# Fitting an antibody to a mixed surface on ErpA

A surface that interleaves greasy and polar side chains poses a chemical problem: a binder has to cover the hydrocarbon without stranding the groups that need hydrogen bonds. Our site, on the iron-sulfur cluster insertion protein ErpA, was such a surface, with isoleucine and leucine lying among serine and asparagine across a short helix and nearby loops.

The target sequence: MASIINITDAAAKQIKTILESEYDKKALRISIEGGGCSGFSYKFELESNKCEDDVVFEKNGSQIFIDKISLSYIANSEIDFVDTLLSKSFQIRNPNAISSCGCGTSFSM

The starting antibody Fv: VH: QVQLQESGPGLVKPSQTLSLTCSFSGFFSDDDIYFVGWIRQPSGKGLEWLAHIFVDDIIRYNPSLKSRLTISKDTSKNQVSLKITSVTAADTAVYFCARADLLELAFSSWGQGTLVTVSS VL: DIQMTQSTSSLSASVGDRVTITCRASQSVRNYLNWYQQKPGKAVKLLIYWASTLQSGVPSRFSGSGSGTDYTLTISSLQQEDFATYFCQQTYKVPYTFGQGTKLEIK

The two are predicted to dock like this:
């Protein structure tokens, strides 16, 4: 079945790796902020607890929390982790973003 | 029970602005993520998605029509309005408002539609 | 824009028939595909979302299948109330485009 957020195996593995070194952190939070080079930016945080407005997405035991407002901006996106010679970062591949920065940390609608 | 109803002018002259209102009941819940969209159907033709607005004024427009469209939430909170500027005969259609659940991205409830004719 | 094509504009069938309606996207829509039913004078009904998920309250004789660019709505045993026009819609990318429709008529 399709999901409005798709998590790659690479992203799930990296989330698990990060959380192993953190006391009492259970998930990666992804949220949307105004600003950045394209008008909006992604914010990544480690979280201990789900908030009431969060939707939980899960892959291979790794969890991502996204609040309902942020989710409206990134629905249909793929969440990946890229580990190349040039970068190590989470990337959001949003099919409805008009533009994004080269590192994938900001976008416009 | 969710109900949506479109209200429009029926007849609009070319070059004028078409204004539509969607009135709705029974679906603003704190637990639900909904948005209201506008879809139109010219006579004997297919459906065309125009725009939608989420509760916090997050808006998406059909890019081909964006320069002529304005969607807004009414101050009374149970109405969504659509304006289309500089109308022509090509804007003659039945106009629907519909509610979509964000998690499904599917319009699960529709109004009955209102016919708008653009004619001299 | 992603073009949605329903190659058959009109279909004749009898009550009890198995009916298949097809929809092709100009690029992959990754199963972000909906099916709707339209009857004159009535509100449009959502039947299927995410290519194959049956909307609550829709009879189980309706089903959806497909992936990528090719999708199918199936009515396993046609009923009198199923004569209508059927539209597919992609919701992968804005604008959320519809197919042209397939009108299902009584033979």
């Amino acid at each position: 079945m399709a999901s409005i957020i798709n998590i790659t195996d690479a992203a799930a593995k990296q989330i698990k790796t990060i959380l192993e070194s953190e006391y009492d952190k259970k998930a990666l939070r992804i949220s949307i902020e105004g600003g950045g080079c394209s008008g909006f930016s992604y914010k990544f945080e480690l979280e201990s607890n789900k908030c009431e407005d969060d939707v939980v997405f899960e892959k291979n035991g790794s969890q991502i929390f996204i609040d309902k407002i942020s989710l409206s901006y990134i629905a249909n996106s793929e969440i990946d982790f890229v580990d190349t010679l040039l970068s190590k970062s989470f990337q959001i591949r949003n099919p409805n973003a008009i533009s994004s920065c080269g590192c994938g940390t900001s976008f416009s609608m | 029970q969710v109900q949506l109803q479109e209200s429009g002018p029926g007849l609009v002259k070319p070059s004028q602005t078409l204004s539509l209102t969607c009135s709705f009941s029974g679906f603003f819940s704190d637990d639900d993520i909904y948005f209201v969209g506008w879809i139109r159907q010219p006579s004997g033709k297919g459906l065309e998605w125009l725009a939608h607005i989420f509760v916090d004024d997050i808006i998406r427009y059909n890019p081909s029509l964006k320069s002529r469209l304005t969607i807004s939430k009414d101050t009374s909170k149970n109405q969504v309005s659509l304006k289309i500027t500089s109308v022509t005969a090509a804007d003659t259609a039945v106009y629907f408002c519909a509610r979509a659940d964000l998690l499904e991205l599917a319009f699960s409830s529709w109004g009955q539609g209102t016919l708008v004719t653009v004619s001299s | 824009d992603i073009q949605m094509t329903q190659s058959t504009s009109s279909l004749s069938a009898s009550v009890g028939d198995r009916v298949t309606i097809t929809c092709r996207a100009s690029q992959s829509v990754r199963n972000y595909l909906n099916w709707y039913q339209q009857k004159p004078g009535k509100a449009v009904k959502l039947l299927i979302y995410w290519a194959s998920t049956l909307q609550s309250g829709v009879p189980s004789r309706f089903s959806g299948s497909g992936s990528g660019t090719d999708y199918t709505l199936t009515i396993s045993s046609l009923q009198q109330e199923d004569f209508a026009t059927y539209f597919c819609q992609q919701t992968y990318k804005v604008p959320y485009t519809f197919g042209q429709g397939t009108k299902l008529e009584i033979k």

Every structure and outcome here came from computation, and none from measurement. H: marks the binder's heavy chain and L: its light chain, while target residues have no prefix. Numbering runs sequentially along each chain. Each mutant was built on, and compared with, the best design so far, which we will call the baseline.

## Y to V at position L:32

Let us begin in CDR-L1, where L:Y32 lay against S3 and N76 and hydrogen-bonded to N6 and the backbone of S3. Following the edit to valine, the complex showed impaired predicted binding.

The mutant could not be placed reliably on the target. Losing the ring's contacts may have mattered in this setting, or valine's branched shape may have suited the loop poorly.

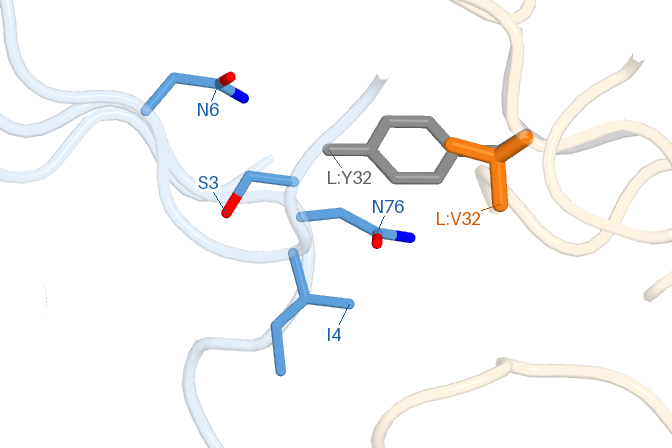
Y to V at position L:32, overlaid on the baseline pose, with the old side chain gray, the new one orange and target S3, I4, N6 and N76 blue. Only one of the repeated predictions is pictured each time, with dashes for its possible hydrogen bonds; the discussion ignores those that don't recur across predictions.

## L to H at position H:102

In CDR-H3, H:L102 rested on L71 and S72 of the target helix. Carrying histidine there, the binder was predicted to bind less well than the baseline.

No dependable pose emerged. A polar, flat imidazole was probably a poor substitute for leucine beside the hydrocarbon of L71.

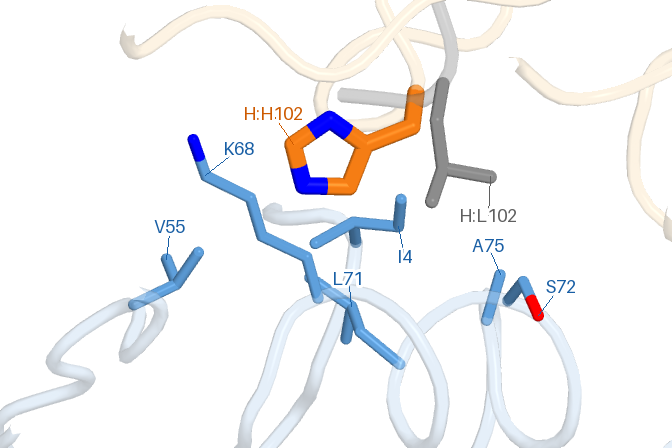
L to H at position H:102, with target I4, V55, K68, L71, S72 and A75.

## R to K at position H:60

H:R60, in CDR-H2, leaned on N96. With lysine in its place, predicted affinity was compromised.

The model settled on no trustworthy arrangement. Since the positive charge was preserved, we might infer that arginine's reach or its broad guanidinium group mattered.

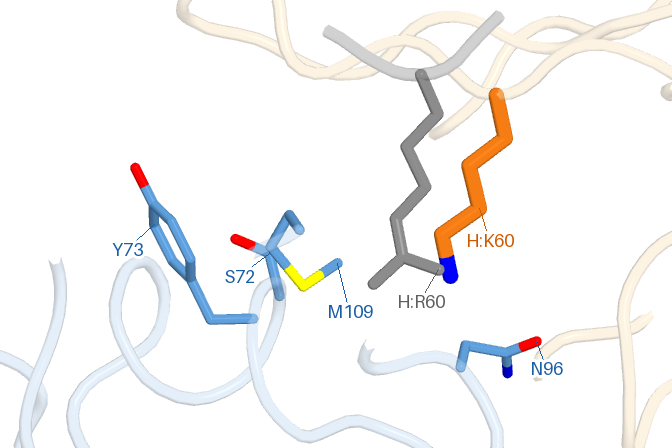
R to K at position H:60, with target S72, Y73, N96 and M109.

## D to S at position H:32

H:D32, in CDR-H1, had no consistent contact with the target. The computed outcome for serine, set against the baseline, was a loss.

The mutant's placement was uncertain, and the contacts did not explain the result.

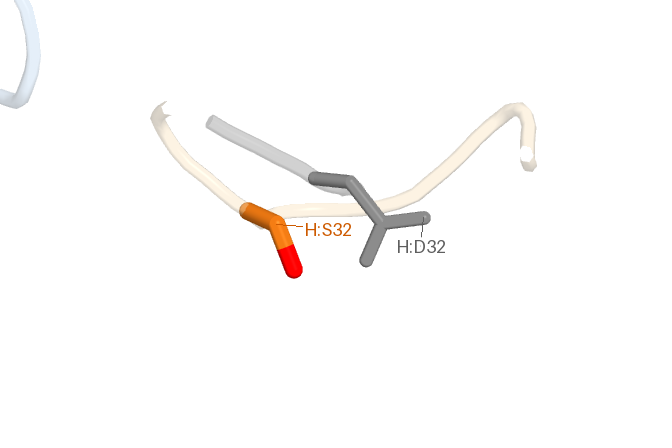
D to S at position H:32, with no target residue near enough to be drawn.

## W to V at position L:50

In CDR-L2, L:W50 lay across A2, S3 and I4, near the start of the target chain. After the edit to valine, the modelled complex showed weaker binding.

There was no reliable structure to inspect, but valine was presumably too small to cover the stretch that the indole had spanned.

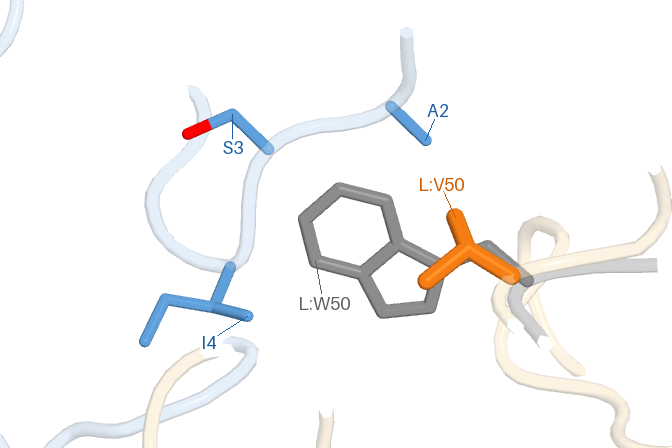
W to V at position L:50, with target A2, S3 and I4.

## L to I at position H:105

H:L105, in CDR-H3, only grazed A75 and N76. With isoleucine there, the binder was impaired in predicted binding, so the starting design remained the baseline.

The pose was left unresolved, and such marginal contacts offered no clear reason for the loss.

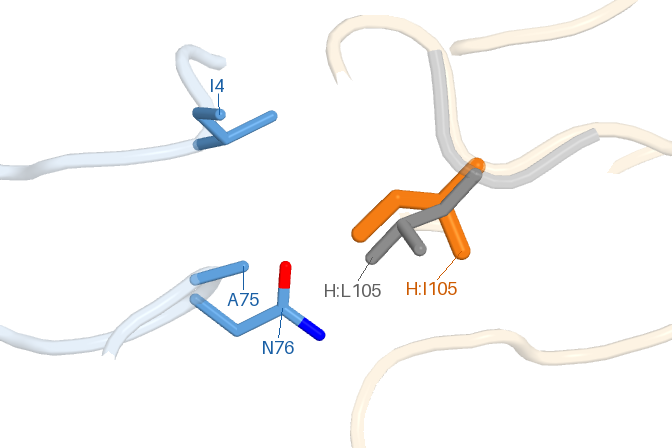
L to I at position H:105, with target I4, A75 and N76.

## I to L at position H:58

Now consider the opposite swap in CDR-H2, where H:I58 sat against Y73. Predicted affinity for the leucine mutant was improved, and it became the baseline.

H:L58 touched S72 as well as Y73, and elsewhere H:L105 came to rest on I4. Moving the branch point one carbon outward probably let the side chain fit the helix better.

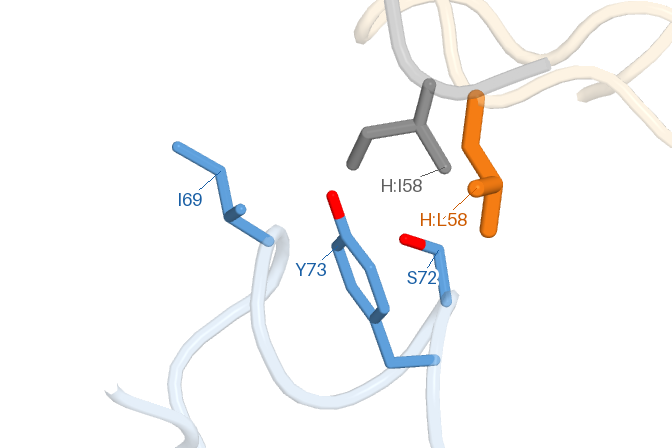
I to L at position H:58, with target I69, S72 and Y73.

## Y to F at position L:92

In CDR-L3, L:Y92 packed against P95 and used its backbone to hydrogen-bond with N76 and N96. For phenylalanine, the predicted binding outcome was a wash, and tyrosine stayed.

L:F92 made the same contacts, which suggests that the hydroxyl contributed little.

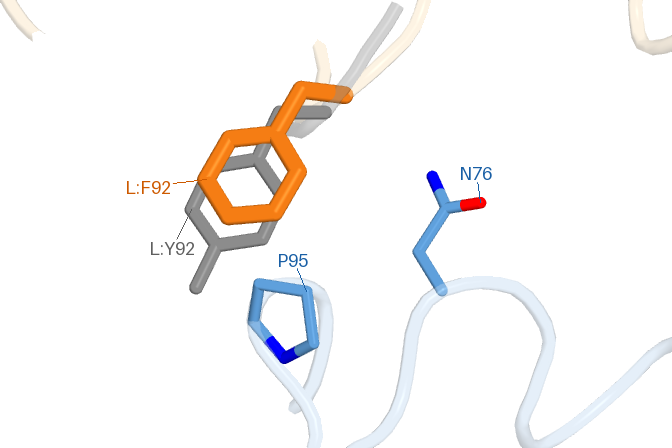
Y to F at position L:92, with target N76 and P95.

## L to D at position H:103

Back in CDR-H3, H:L103 touched I4 in this baseline. Following the edit to aspartate, the complex showed poorer computed binding, and the edit was dropped.

No convincing pose was found. A carboxylate beside I4 would likely give up water without gaining a polar partner.

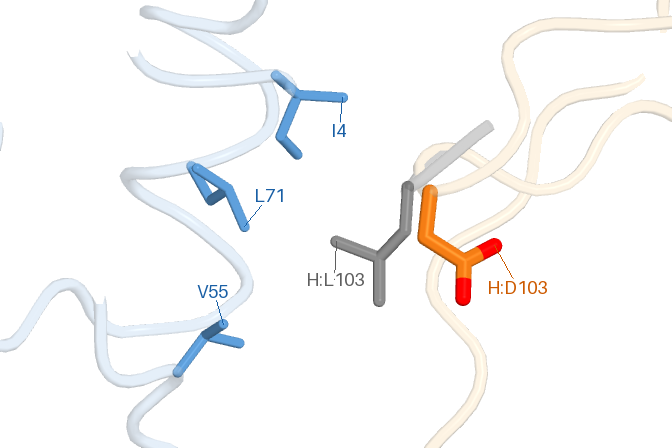
L to D at position H:103, with target I4, V55 and L71.

## V to F at position H:55

H:V55, in CDR-H2, made no lasting contact with the target. Carrying phenylalanine, the binder was greatly improved in predicted binding, and this mutant became the baseline.

H:F55 packed against K68 and I69, although L:W50 lost touch with I4. The larger ring apparently bridged a gap that valine could not, reaching I69 and perhaps the hydrocarbon stem of K68.

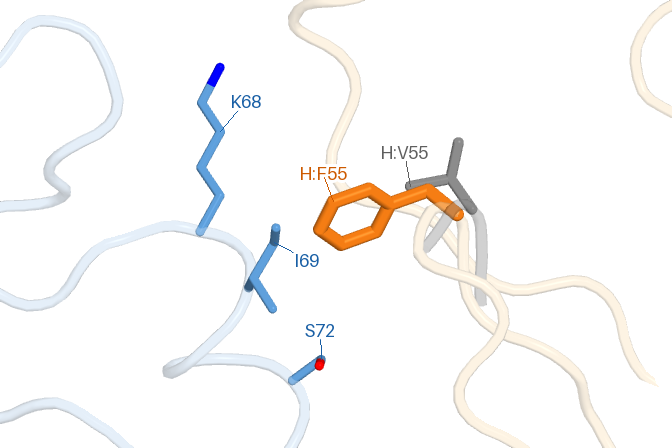
V to F at position H:55, with target K68, I69 and S72.

## L to R at position H:58

H:L58 lay against S72 and Y73 on the helix. When it was replaced by arginine, modelled affinity was compromised, so leucine was kept.

H:R58 still touched those residues and added hydrogen bonds to the side chain and backbone of S72. Notice that extra bonds need not help: these may have failed to repay the cost of partly burying a flexible, charged side chain.

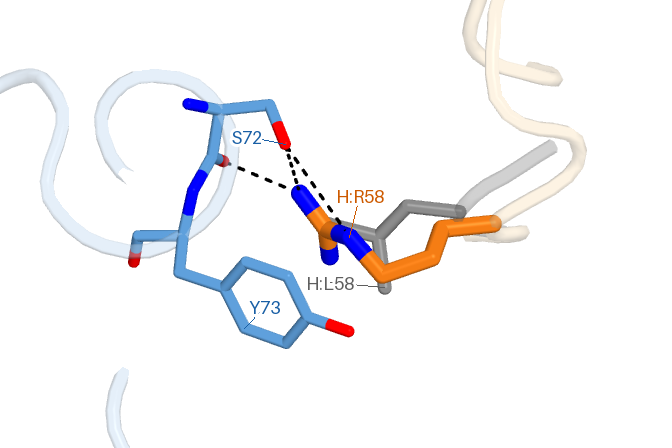
L to R at position H:58, with target S72 and Y73.

## F to Y at position H:55

The ring of H:F55 covered K68 and I69, and this edit gave it a hydroxyl. Against the baseline, the predicted outcome was a loss, and phenylalanine stayed.

H:Y55 hydrogen-bonded to the backbone of K68 and touched K68 and S72, but no longer I69. Satisfying the hydroxyl may have drawn the ring away from its better nonpolar partner.

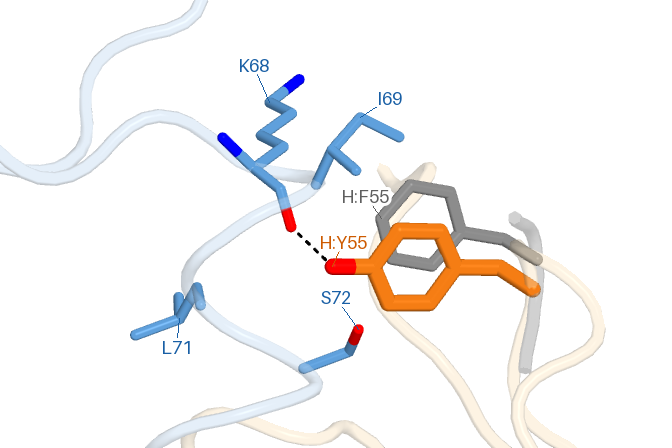
F to Y at position H:55, with target K68, I69, L71 and S72.

## L to I at position H:105, alongside H:F55 and H:L58

By this point H:L105 rested on I4. Following the edit to isoleucine, the complex showed essentially unchanged predicted binding, and the baseline kept leucine.

H:I105 also reached I4. The same edit had hurt the starting design, so perhaps a better-seated interface could accommodate either shape.

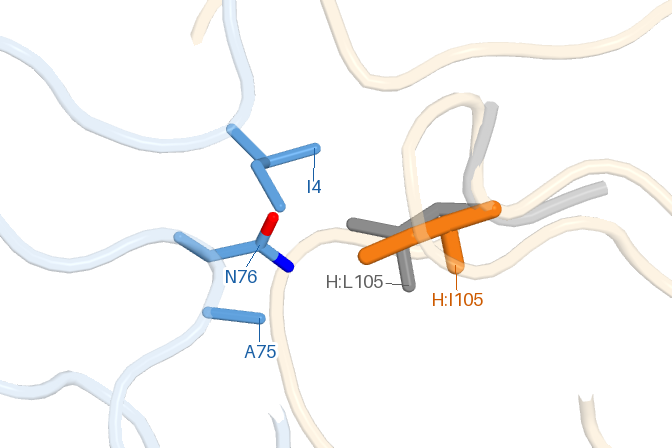
L to I at position H:105, with target I4, A75 and N76.

## D to N at position H:31

In CDR-H1, the backbone of H:D31 hydrogen-bonded to K68. Carrying asparagine, the binder was expected to bind about as well as the baseline, and the edit was not retained.

H:N31 merely brushed K68. The bond and the negative charge seemed to offer little net benefit.

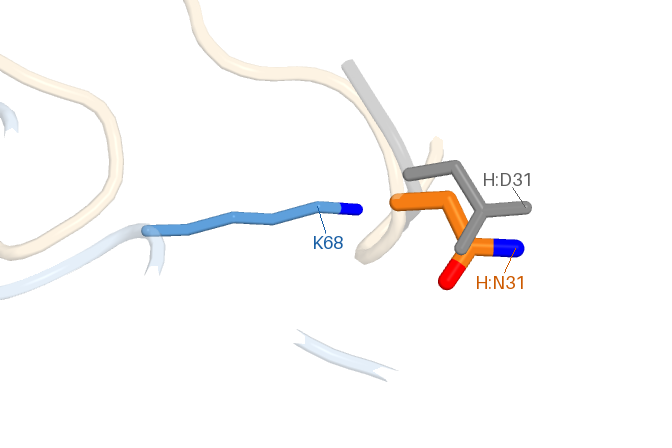
D to N at position H:31, with target K68.

## Y to A at position L:32

In this baseline, L:Y32 hydrogen-bonded to the backbone of S3 and pressed against I4 and N76. For alanine, computed affinity was improved, and the edit was carried forward.

L:A32 scarcely reached N76, but the surrounding contacts shifted. H:L102 and L:W50 picked up I4, H:L103 released it, and L:Y92 closed onto N76. Removing the ring may have let these neighbours settle more closely. Recall that valine here had been a loss: its branching could have been the obstacle, but it was also tried on a different baseline, so we cannot separate shape from context.

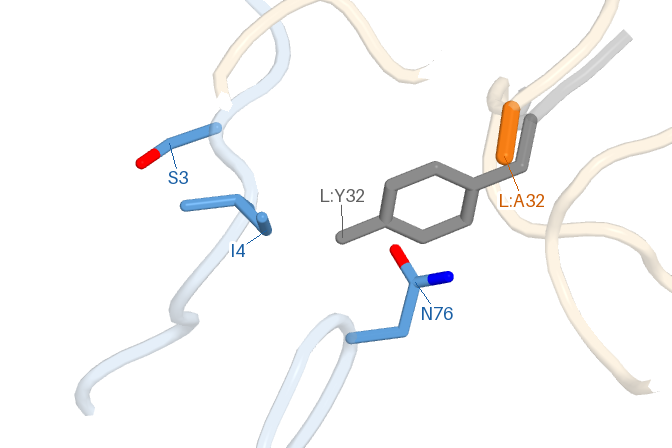
Y to A at position L:32, with target S3, I4 and N76.

## Y to F at position L:92, alongside L:A32

L:Y92 now lay against N76 as well as P95, with its backbone still bonded to N76 and N96. The predicted outcome for phenylalanine was a wash, leaving the baseline as it was.

All those contacts persisted, again suggesting that the ring and backbone did the work.

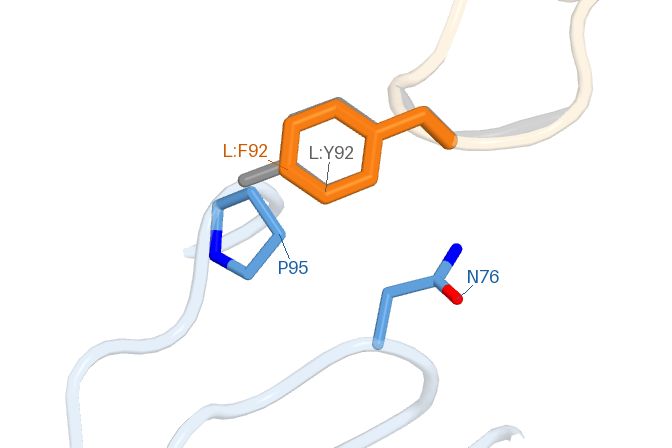
Y to F at position L:92, with target N76 and P95.

## L to Y at position H:58

H:L58 was still seated on S72 and Y73. Following the edit to tyrosine, the complex showed severely impaired predicted binding, and leucine remained.

The mutant could not be positioned with any confidence. A long, rigid ring was probably too much for a space that suited leucine.

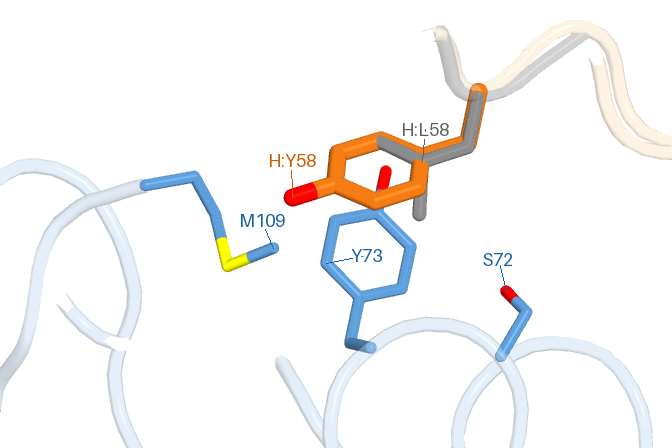
L to Y at position H:58, overlaid on the baseline pose, with target S72, Y73 and M109.

## The design with H:F55, H:L58 and L:A32

The best design overall combined I to L at position H:58, V to F at position H:55 and Y to A at position L:32. Its predicted binding was far better than that of the start, and its interface was modelled with confidence.

Its sequence: VH: QVQLQESGPGLVKPSQTLSLTCSFSGFFSDDDIYFVGWIRQPSGKGLEWLAHIFFDDLIRYNPSLKSRLTISKDTSKNQVSLKITSVTAADTAVYFCARADLLELAFSSWGQGTLVTVSS VL: DIQMTQSTSSLSASVGDRVTITCRASQSVRNALNWYQQKPGKAVKLLIYWASTLQSGVPSRFSGSGSGTDYTLTISSLQQEDFATYFCQQTYKVPYTFGQGTKLEIK

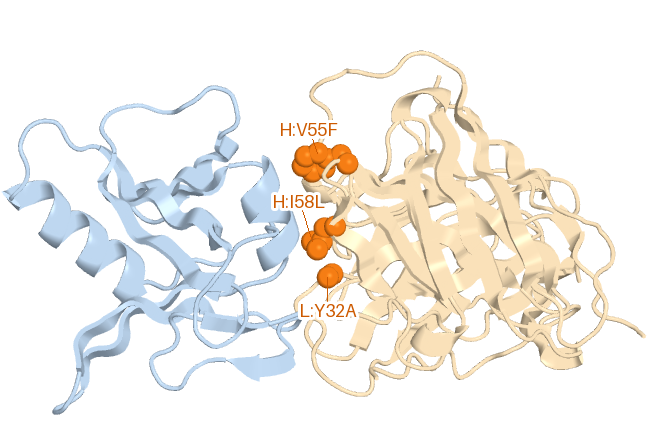
The whole final complex, with the target pale blue, the binder pale orange and the side chains that differ from the start as orange spheres.

So what did this target want? Along its helix, the predictions favored closely fitted nonpolar side chains: phenylalanine at H:55 against K68 and I69, leucine at H:58 against S72 and Y73, and leucine at H:102 against L71, S72 and nearby I4. Around A2, S3 and I4, they favored a broad tryptophan at L:50, accepted leucine or isoleucine at H:105 once the CDR-H2 edits were present, and in that setting preferred a small alanine at L:32.

The target's asparagines were met largely by backbone, from L:T91, L:Y92 and L:V94 to N76 and N96, and either tyrosine or phenylalanine served at L:92. Arginine was preferred to lysine at H:60, where it ended up bonded to the backbone of N96 and resting on M109.

The predictions argued against polar or charged groups at H:55, H:58, H:102 and H:103, even where they added hydrogen bonds, and especially against tyrosine at H:58. On the starting design, they also disfavored valine at L:32 or L:50 and, for no evident reason, serine at H:32.